Researcher: A leucine on a helix, with the nanobody's CDR2 gathered around it, marks this site on a bacterial NAD(P)-dependent short-chain dehydrogenase.

The target sequence is: MGKLEGKVAVITGGSSGMALASAMLFVEEGAYVFITGRKQEQLDEAVKLIGRNVTGVRGDAANLDDLDRLFDTVKREKGKIDVLFATLARARPPHWARLPSSTSMRPST

The starting nanobody is: QVQLQESGGGLVQAGGSLRLSCAASGSIGIILLSTWYRQAPGKQREWVATMNYRGRTTYASSVEGRFTLSRDNAKNTVYLQMNSLKPEDTAVYYCNLVDIDGEYWGQGTQVTVSS

Co-folded model of the target and the binder:
Amino acid sequence: MGKLEGKVAVITGGSSGMALASAMLFVEEGAYVFITGRKQEQLDEAVKLIGRNVTGVRGDAANLDDLDRLFDTVKREKGKIDVLFATLARARPPHWARLPSSTSMRPST
Amino acid sequence: QVQLQESGGGLVQAGGSLRLSCAASGSIGIILLSTWYRQAPGKQREWVATMNYRGRTTYASSVEGRFTLSRDNAKNTVYLQMNSLKPEDTAVYYCNLVDIDGEYWGQGTQVTVSS
């Protein structure tokens, strides 16, 4: 029996990165999770990766109307929220991802 | 401290194949997620493929059927096998790994597909 059995979690940005990893681990511990993401394809694929006890709700966590819709969905389907894992701002691509580091030298680091 | 090293990029003719590797060094834990992204000049970063800790994979529709993720947990290395390459696949490819402690990014490896 997992530590989160019977709990309902909402995880913003849960279609990628640490938020997706957290969603997977929450489900492994018995939670039901709601995840959000702005891009429908990536959100749908994240739901498939998690595999069970998950609902995807398309939306931007920085948009208040999208948040209202998310919470209305959770209220309608589960009636409670026990855990909220929120990212307050959408991360931009890291600058180093756009700049090849030390390409004039053989980077081994 | 975890560092990622991508390798395997290069120049290849359309229809060819490349295998990208992403090797983690340092004290990385169990890899929960492995993701490849790519970015062509002047375009936004694009999600390519993700694999979870159970080995379940998902792919962007633009690469499904042509690209395959795999891993070697003993070496903390993730692979992207890219077959039937097209000029549209030309980009810098970035590896992203997530463990319990953090999220890590490689520096990128260039893939150039000539027509």

How do they meet?

Modeller: Every structure and outcome here is computed, with nothing measured in a lab. Numbering runs sequentially along each chain, without an antibody scheme. That leucine is target L49, and CDR2 also reaches target M24, E28 and E45. CDR1 lies against the helix bearing target L20 and A21, while CDR3 meets target G17 and M18.

Researcher: Swaps are always in the nanobody, and each round builds on the best design so far, the parent sequence. What about L to M at position 33 and V to Y at position 98?

Modeller: The pair is computed to be unfavorable. In CDR1, L33 packs against target L20, A21 and M24, while CDR3's V98 covers target G17 and M18. The variant has no reliable pose, so its contacts are unknown, but tyrosine may be too bulky there.

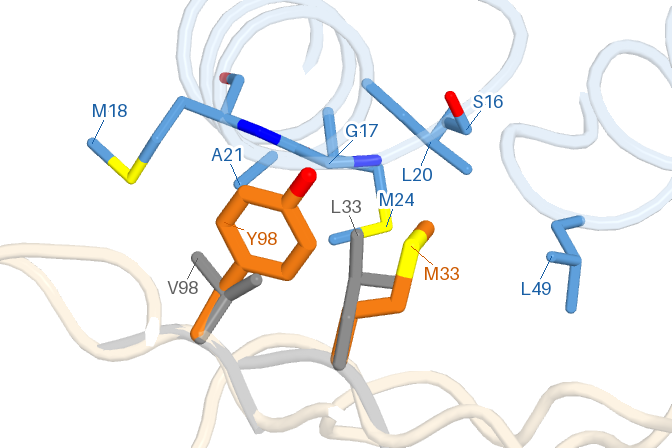
Swaps at 33 and 98 overlaid on the parent's pose near target M18 and A21, with old side chains gray, new ones orange and target residues blue. Dashes in these pictures mark polar contacts in a single prediction; a bond that most other predictions lack is treated as absent in the text.

Researcher: R to L at position 56, with G to F at position 102?

Modeller: This variant is less likely to bind, by the model, and cannot be placed with confidence. CDR2's R56 hydrogen-bonds to the backbone of target K48, which a leucine side chain cannot do. CDR3's G102 only grazes target M18. Either swap could be responsible.

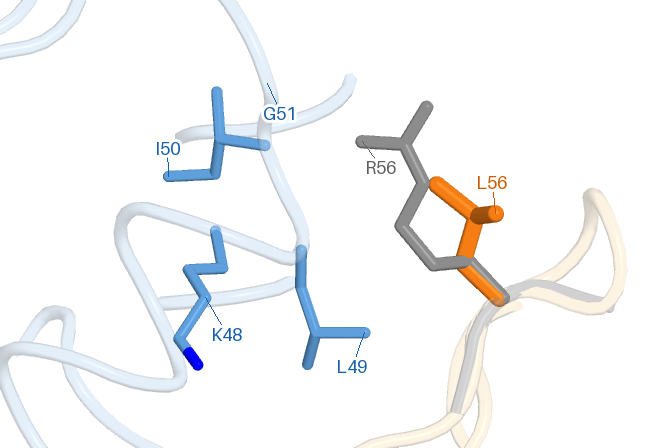
R to L at 56, overlaid near target K48 and L49.

Researcher: V to L at position 98 and G to N at position 102?

Modeller: They are predicted to destabilize the complex. Both enlarge residues facing target M18, so crowding is plausible, though no dependable pose emerges to confirm it.

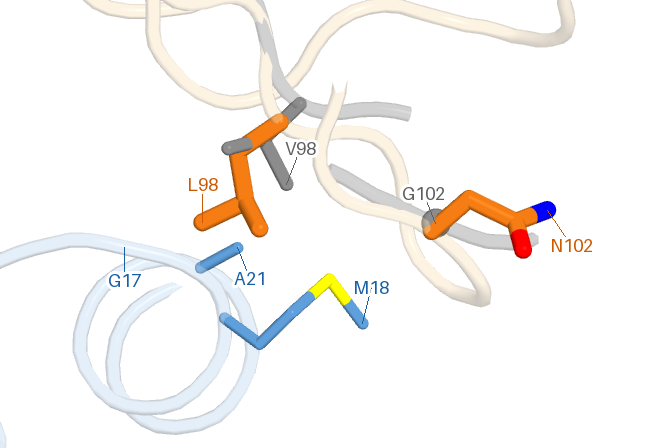
Swaps at 98 and 102, overlaid near target G17 and M18.

Researcher: L to V at position 33 and Y to K at position 53?

Modeller: This pair is computed to be favorable and enters the parent sequence. The smaller V33 still packs against target L20, A21 and M24. In CDR2, Y53 lies on target M24 and hydrogen-bonds to E28, whereas K53 forms a salt bridge with that glutamate. Nanobody R54 loses its own bridge to it, and E103 gains contact with target G17. Charge pairing may help, but neither swap is isolated.

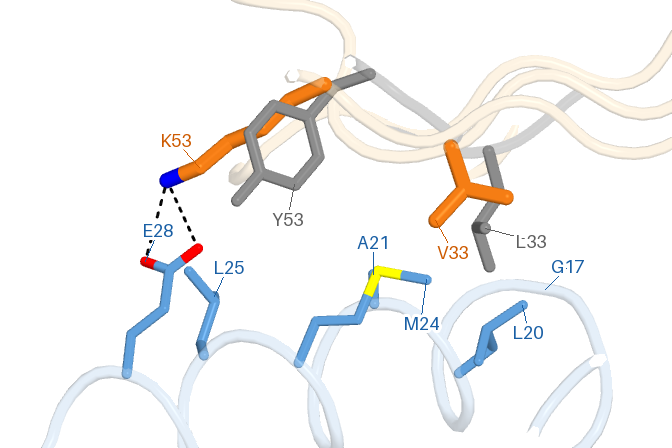
Swaps at 33 and 53 beside target A21, M24 and E28.

Researcher: N to I at position 52 and T to V at position 57?

Modeller: These CDR2 swaps are predicted to destabilize the complex greatly, leaving its arrangement uncertain. N52 sits against target M24 and L49, and T57 merely brushes L49. Greasier residues might seem suitable, but branched isoleucine may fit poorly.

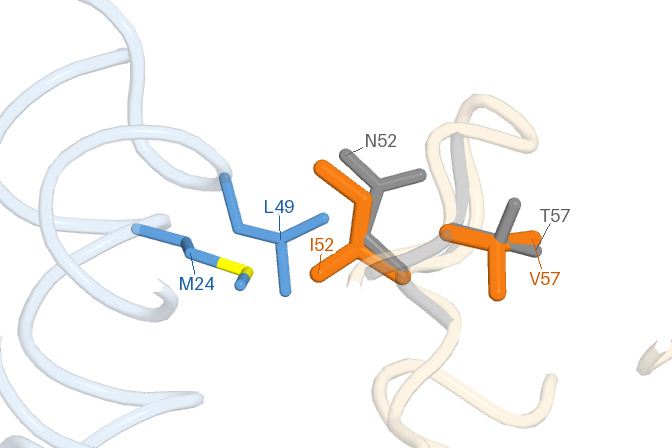
Swaps at 52 and 57, overlaid near target M24 and L49.

Researcher: R to K at position 56 and T to L at position 58?

Modeller: Binding is far less likely, by the model, with no clear placement. Lysine keeps the charge but may miss R56's hydrogen bond to the target backbone. Leucine adds bulk where CDR2's T58 nestles against target E45 and L49.

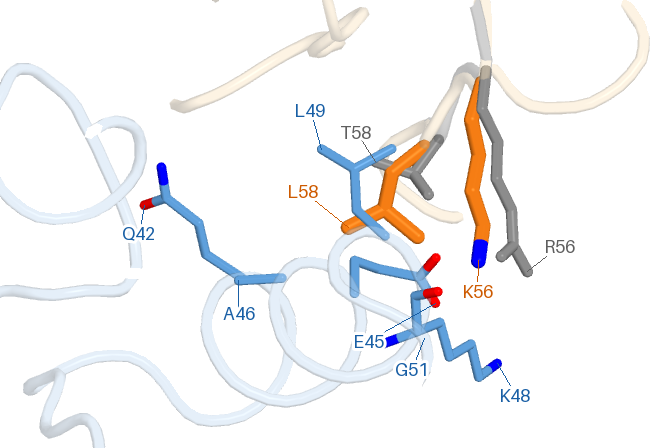
Swaps at 56 and 58, overlaid near target E45, K48 and L49.

Researcher: V to L at position 33 and T to Y at position 58?

Modeller: Together they are computed to be strongly unfavorable, and the pose is unresolved. The starting design accommodates L33 against target A21, so I suspect the large ring replacing T58 beside target L49, without proof.

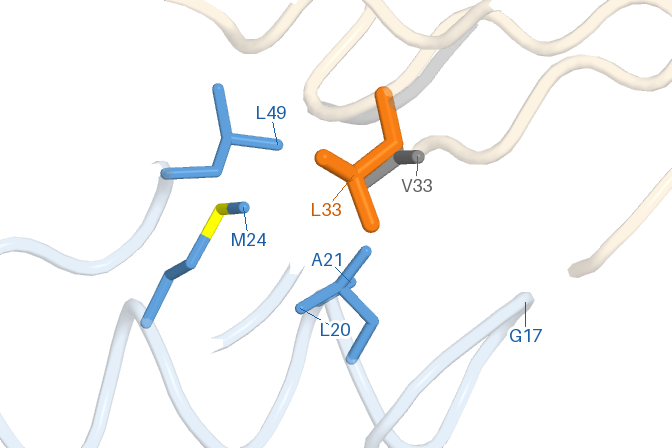
V to L at 33, overlaid near target L20, A21 and M24.

Researcher: T to N at position 58 and G to F at position 102?

Modeller: The model makes this variant much less likely to bind and finds no convincing pose. Asparagine lacks threonine's methyl group, which may matter against target L49. Phenylalanine also removes glycine's flexibility near target M18.

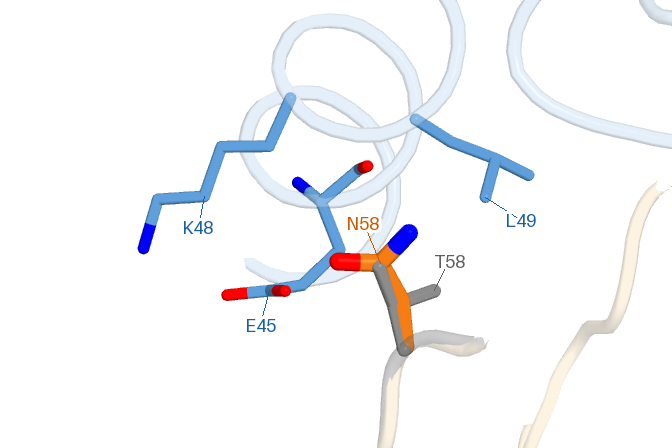
T to N at 58, overlaid near target E45 and L49.

Researcher: T to M at position 57 and E to H at position 103?

Modeller: A large destabilization is predicted, with no settled pose. T57 hardly meets the target, while CDR3's E103 rests on target G17 and M18. Histidine changes both shape and charge there, but the cause stays open.

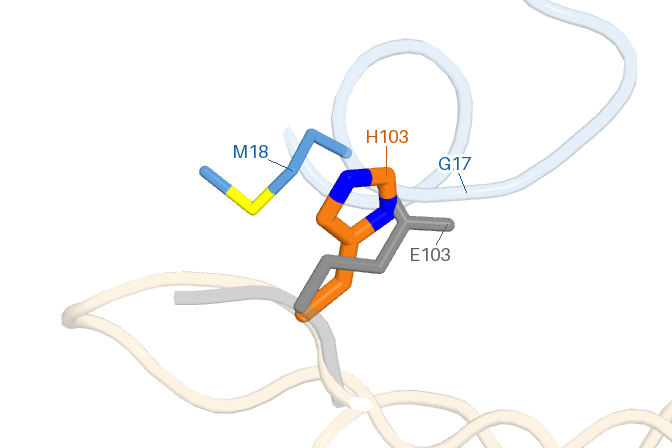
E to H at 103, overlaid near target G17 and M18.

Researcher: L to I at position 32 and N to W at position 52?

Modeller: That is computed to be highly unfavorable. CDR1's L32 lies on target A21, and isoleucine moves its branch nearer the backbone. Tryptophan may overfill N52's place against target M24 and L49, though the new contacts are undetermined.

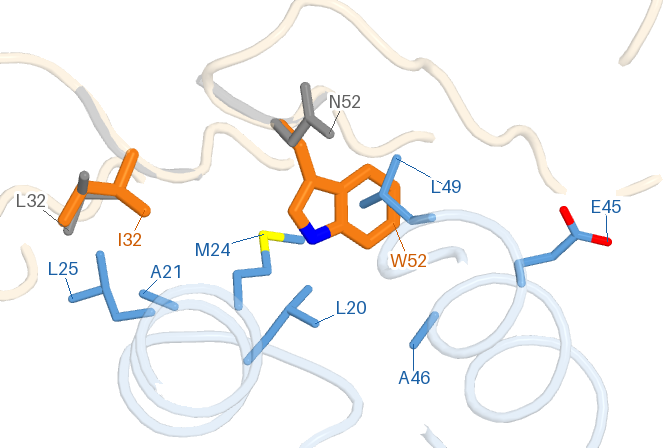
Swaps at 32 and 52, overlaid near target A21, M24 and L49.

Researcher: T to S at position 58 and E to I at position 103?

Modeller: By the model, binding becomes far less likely, and no trustworthy pose remains. Serine offers less surface to target E45 and L49, while isoleucine puts an uncharged, branched group by target G17 and M18. Either might hurt.

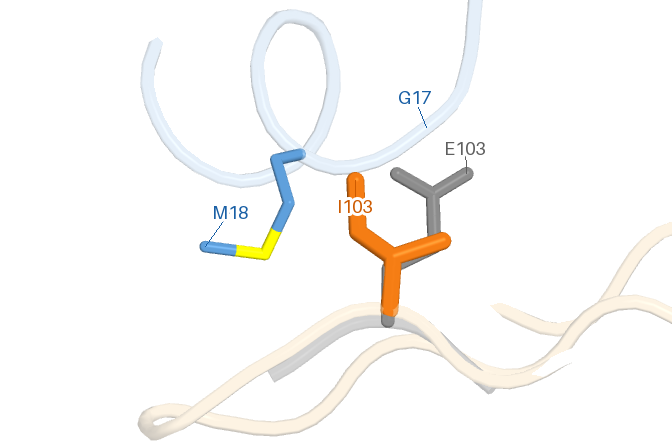
E to I at 103, overlaid near target G17 and M18.

Researcher: N to Q at position 52 and V to L at position 98?

Modeller: They are predicted to destabilize the complex severely, and placement is doubtful. Each adds just one carbon, against target M24 and L49 or target G17 and M18 respectively. At least one spot may have little spare room.

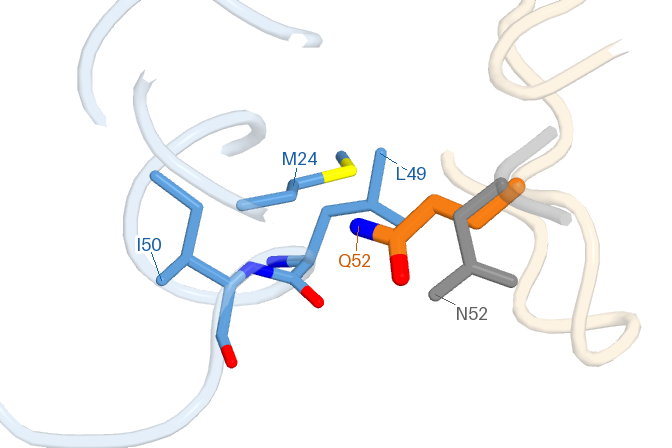
N to Q at 52, overlaid near target M24 and L49.

Researcher: L to V at position 32 and E to L at position 103?

Modeller: The computed effect is very unfavorable, without a credible pose. Valine may fall short of target A21. Leucine might seem a match for target M18, but it removes a charge that could matter to the nanobody's loop.

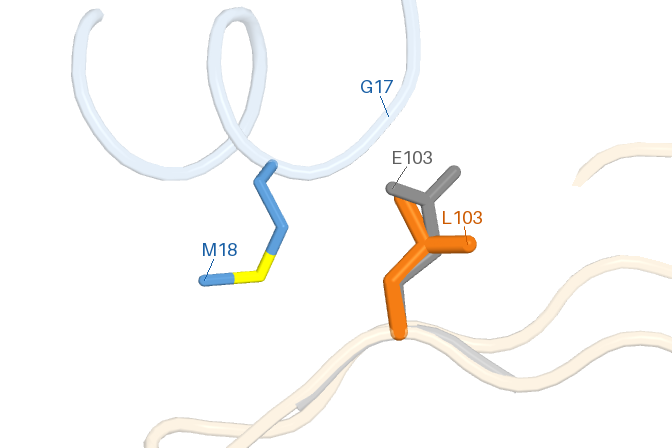
E to L at 103, overlaid near target G17 and M18.

Researcher: V to P at position 33 and V to F at position 98?

Modeller: This design is much less likely to bind, by the model, which cannot position it reliably. Proline could distort CDR1 beside target L20 and A21, and phenylalanine could crowd target G17 and M18.

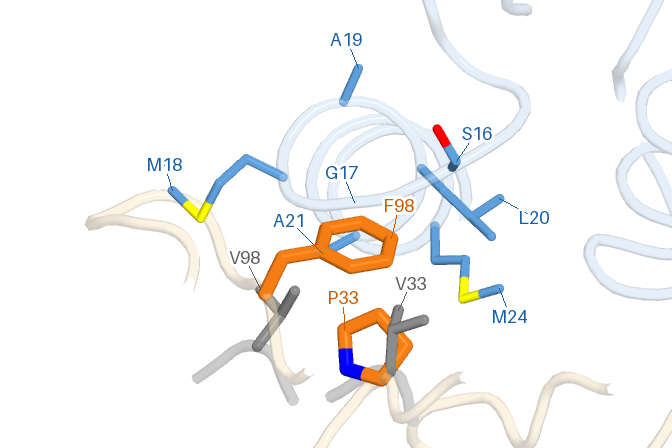
Swaps at 33 and 98, overlaid near target M18 and A21.

Researcher: K to Y at position 53 and T to K at position 57?

Modeller: The prediction is a sharply destabilized complex of uncertain geometry. Tyrosine cannot keep K53's salt bridge to target E28. The starting design tolerates Y53, however, so the new charge near target L49 may contribute.

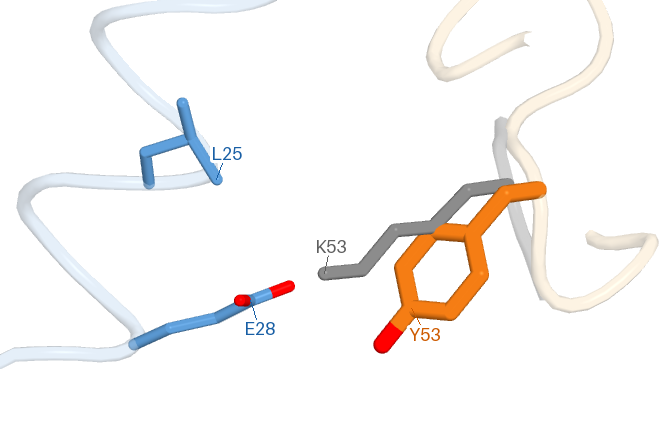
K to Y at 53, overlaid near target L25 and E28.

Researcher: K to F at position 53, again with T to K at position 57?

Modeller: This too is computed to be strongly unfavorable, with no firm pose. Phenylalanine offers target E28 neither a charge nor a hydrogen bond. Since both rounds share K57, they don't isolate the lost bridge.

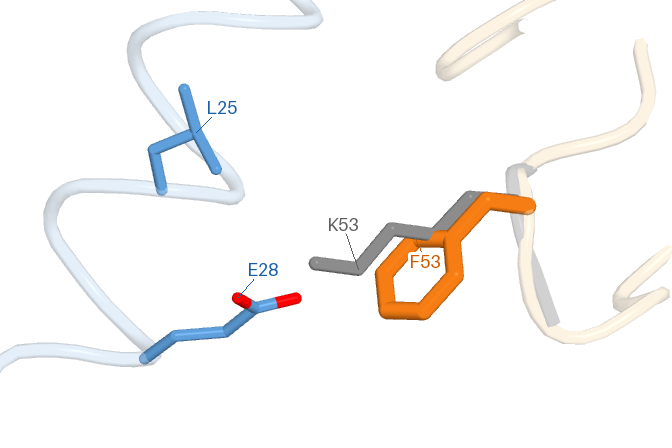
K to F at 53, overlaid near target L25 and E28.

Researcher: T to D at position 58 and Y to F at position 59?

Modeller: Binding is far less likely, by the model, and the placement is unreliable. Aspartate may repel target E45, which T58 packs against. CDR2's Y59, which loses its hydroxyl, only skims target E41 and E45.

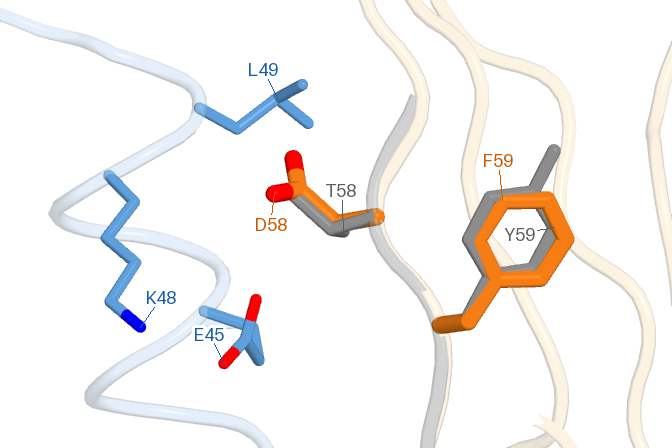
Swaps at 58 and 59, overlaid near target E45 and L49.

Researcher: I to R at position 30 and Y to H at position 59?

Modeller: These are predicted to stabilize the complex and join the parent sequence. Position 30, in CDR1, has no steady target contact before or after, and H59 just grazes target E41. The pose shifts, and nanobody E103 loses contact with target M18. The contacts don't explain the gain.

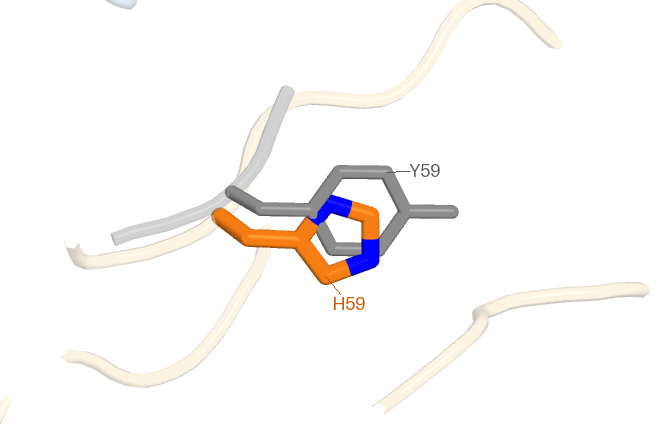
Y to H at 59, with no target residue close enough to draw.

Researcher: R to D at position 54 and T to A at position 57?

Modeller: The pair is computed to be favorable and is kept. In CDR2, R54 has little contact with target E28, and D54 sits near it, a like-charge pairing that would normally repel. A57, like T57, brushes target L49. Nanobody R56 gains a hydrogen bond to that leucine's backbone, so the loop may settle better, though neither swap can be credited alone.

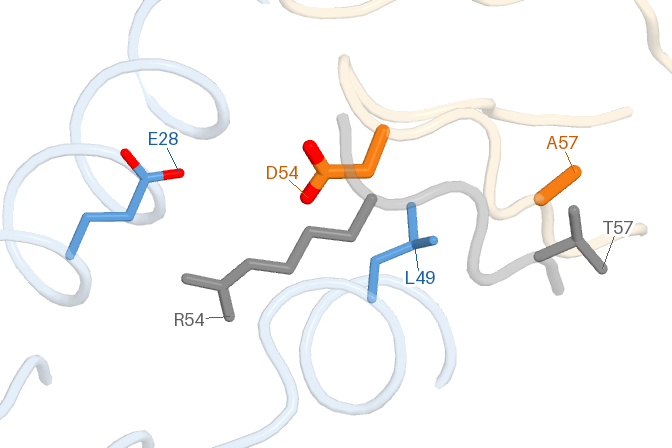
Swaps at 54 and 57 beside target E28 and L49.

Researcher: Which design comes out best?

Modeller: This last one, carrying R30, V33, K53, D54, A57 and H59. By the model it is far more likely to bind than the start, although confidence in its interface is moderate.

Its sequence is: QVQLQESGGGLVQAGGSLRLSCAASGSIGRILVSTWYRQAPGKQREWVATMNKDGRATHASSVEGRFTLSRDNAKNTVYLQMNSLKPEDTAVYYCNLVDIDGEYWGQGTQVTVSS

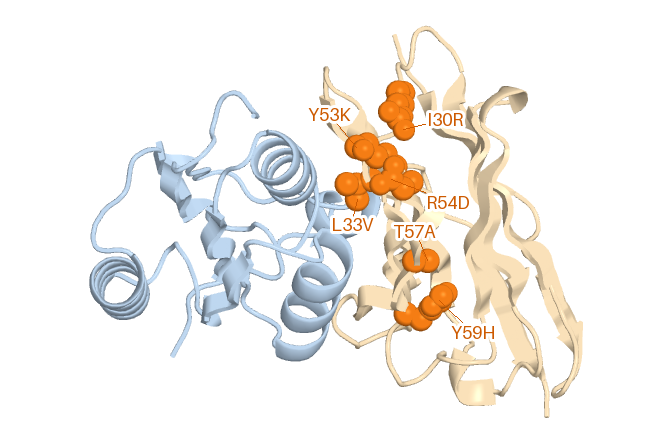
The final complex, with the target pale blue, the nanobody pale orange and changed side chains as orange spheres.

Researcher: What does this target want from a binder?

Modeller: The predictions favor modest hydrophobic side chains on its helix, with L32 and V33 at target A21, and V98 beside E103 at target G17 and M18. Around target L49 they favor compact T50, N52 and T58, plus R56 to hydrogen-bond to the backbone. A positive K53 suits target E28.

The framework contributes too. Nanobody Y37, W47 and S61 meet the helix carrying target E41 and Q42, while R45, Y94 and W105 pack around target P93.

The predictions argue against enlarging 52 or 98, replacing T58 or E103, and adding bulk at 57 or 102. Every swap comes paired with another, so these cautions remain inferences.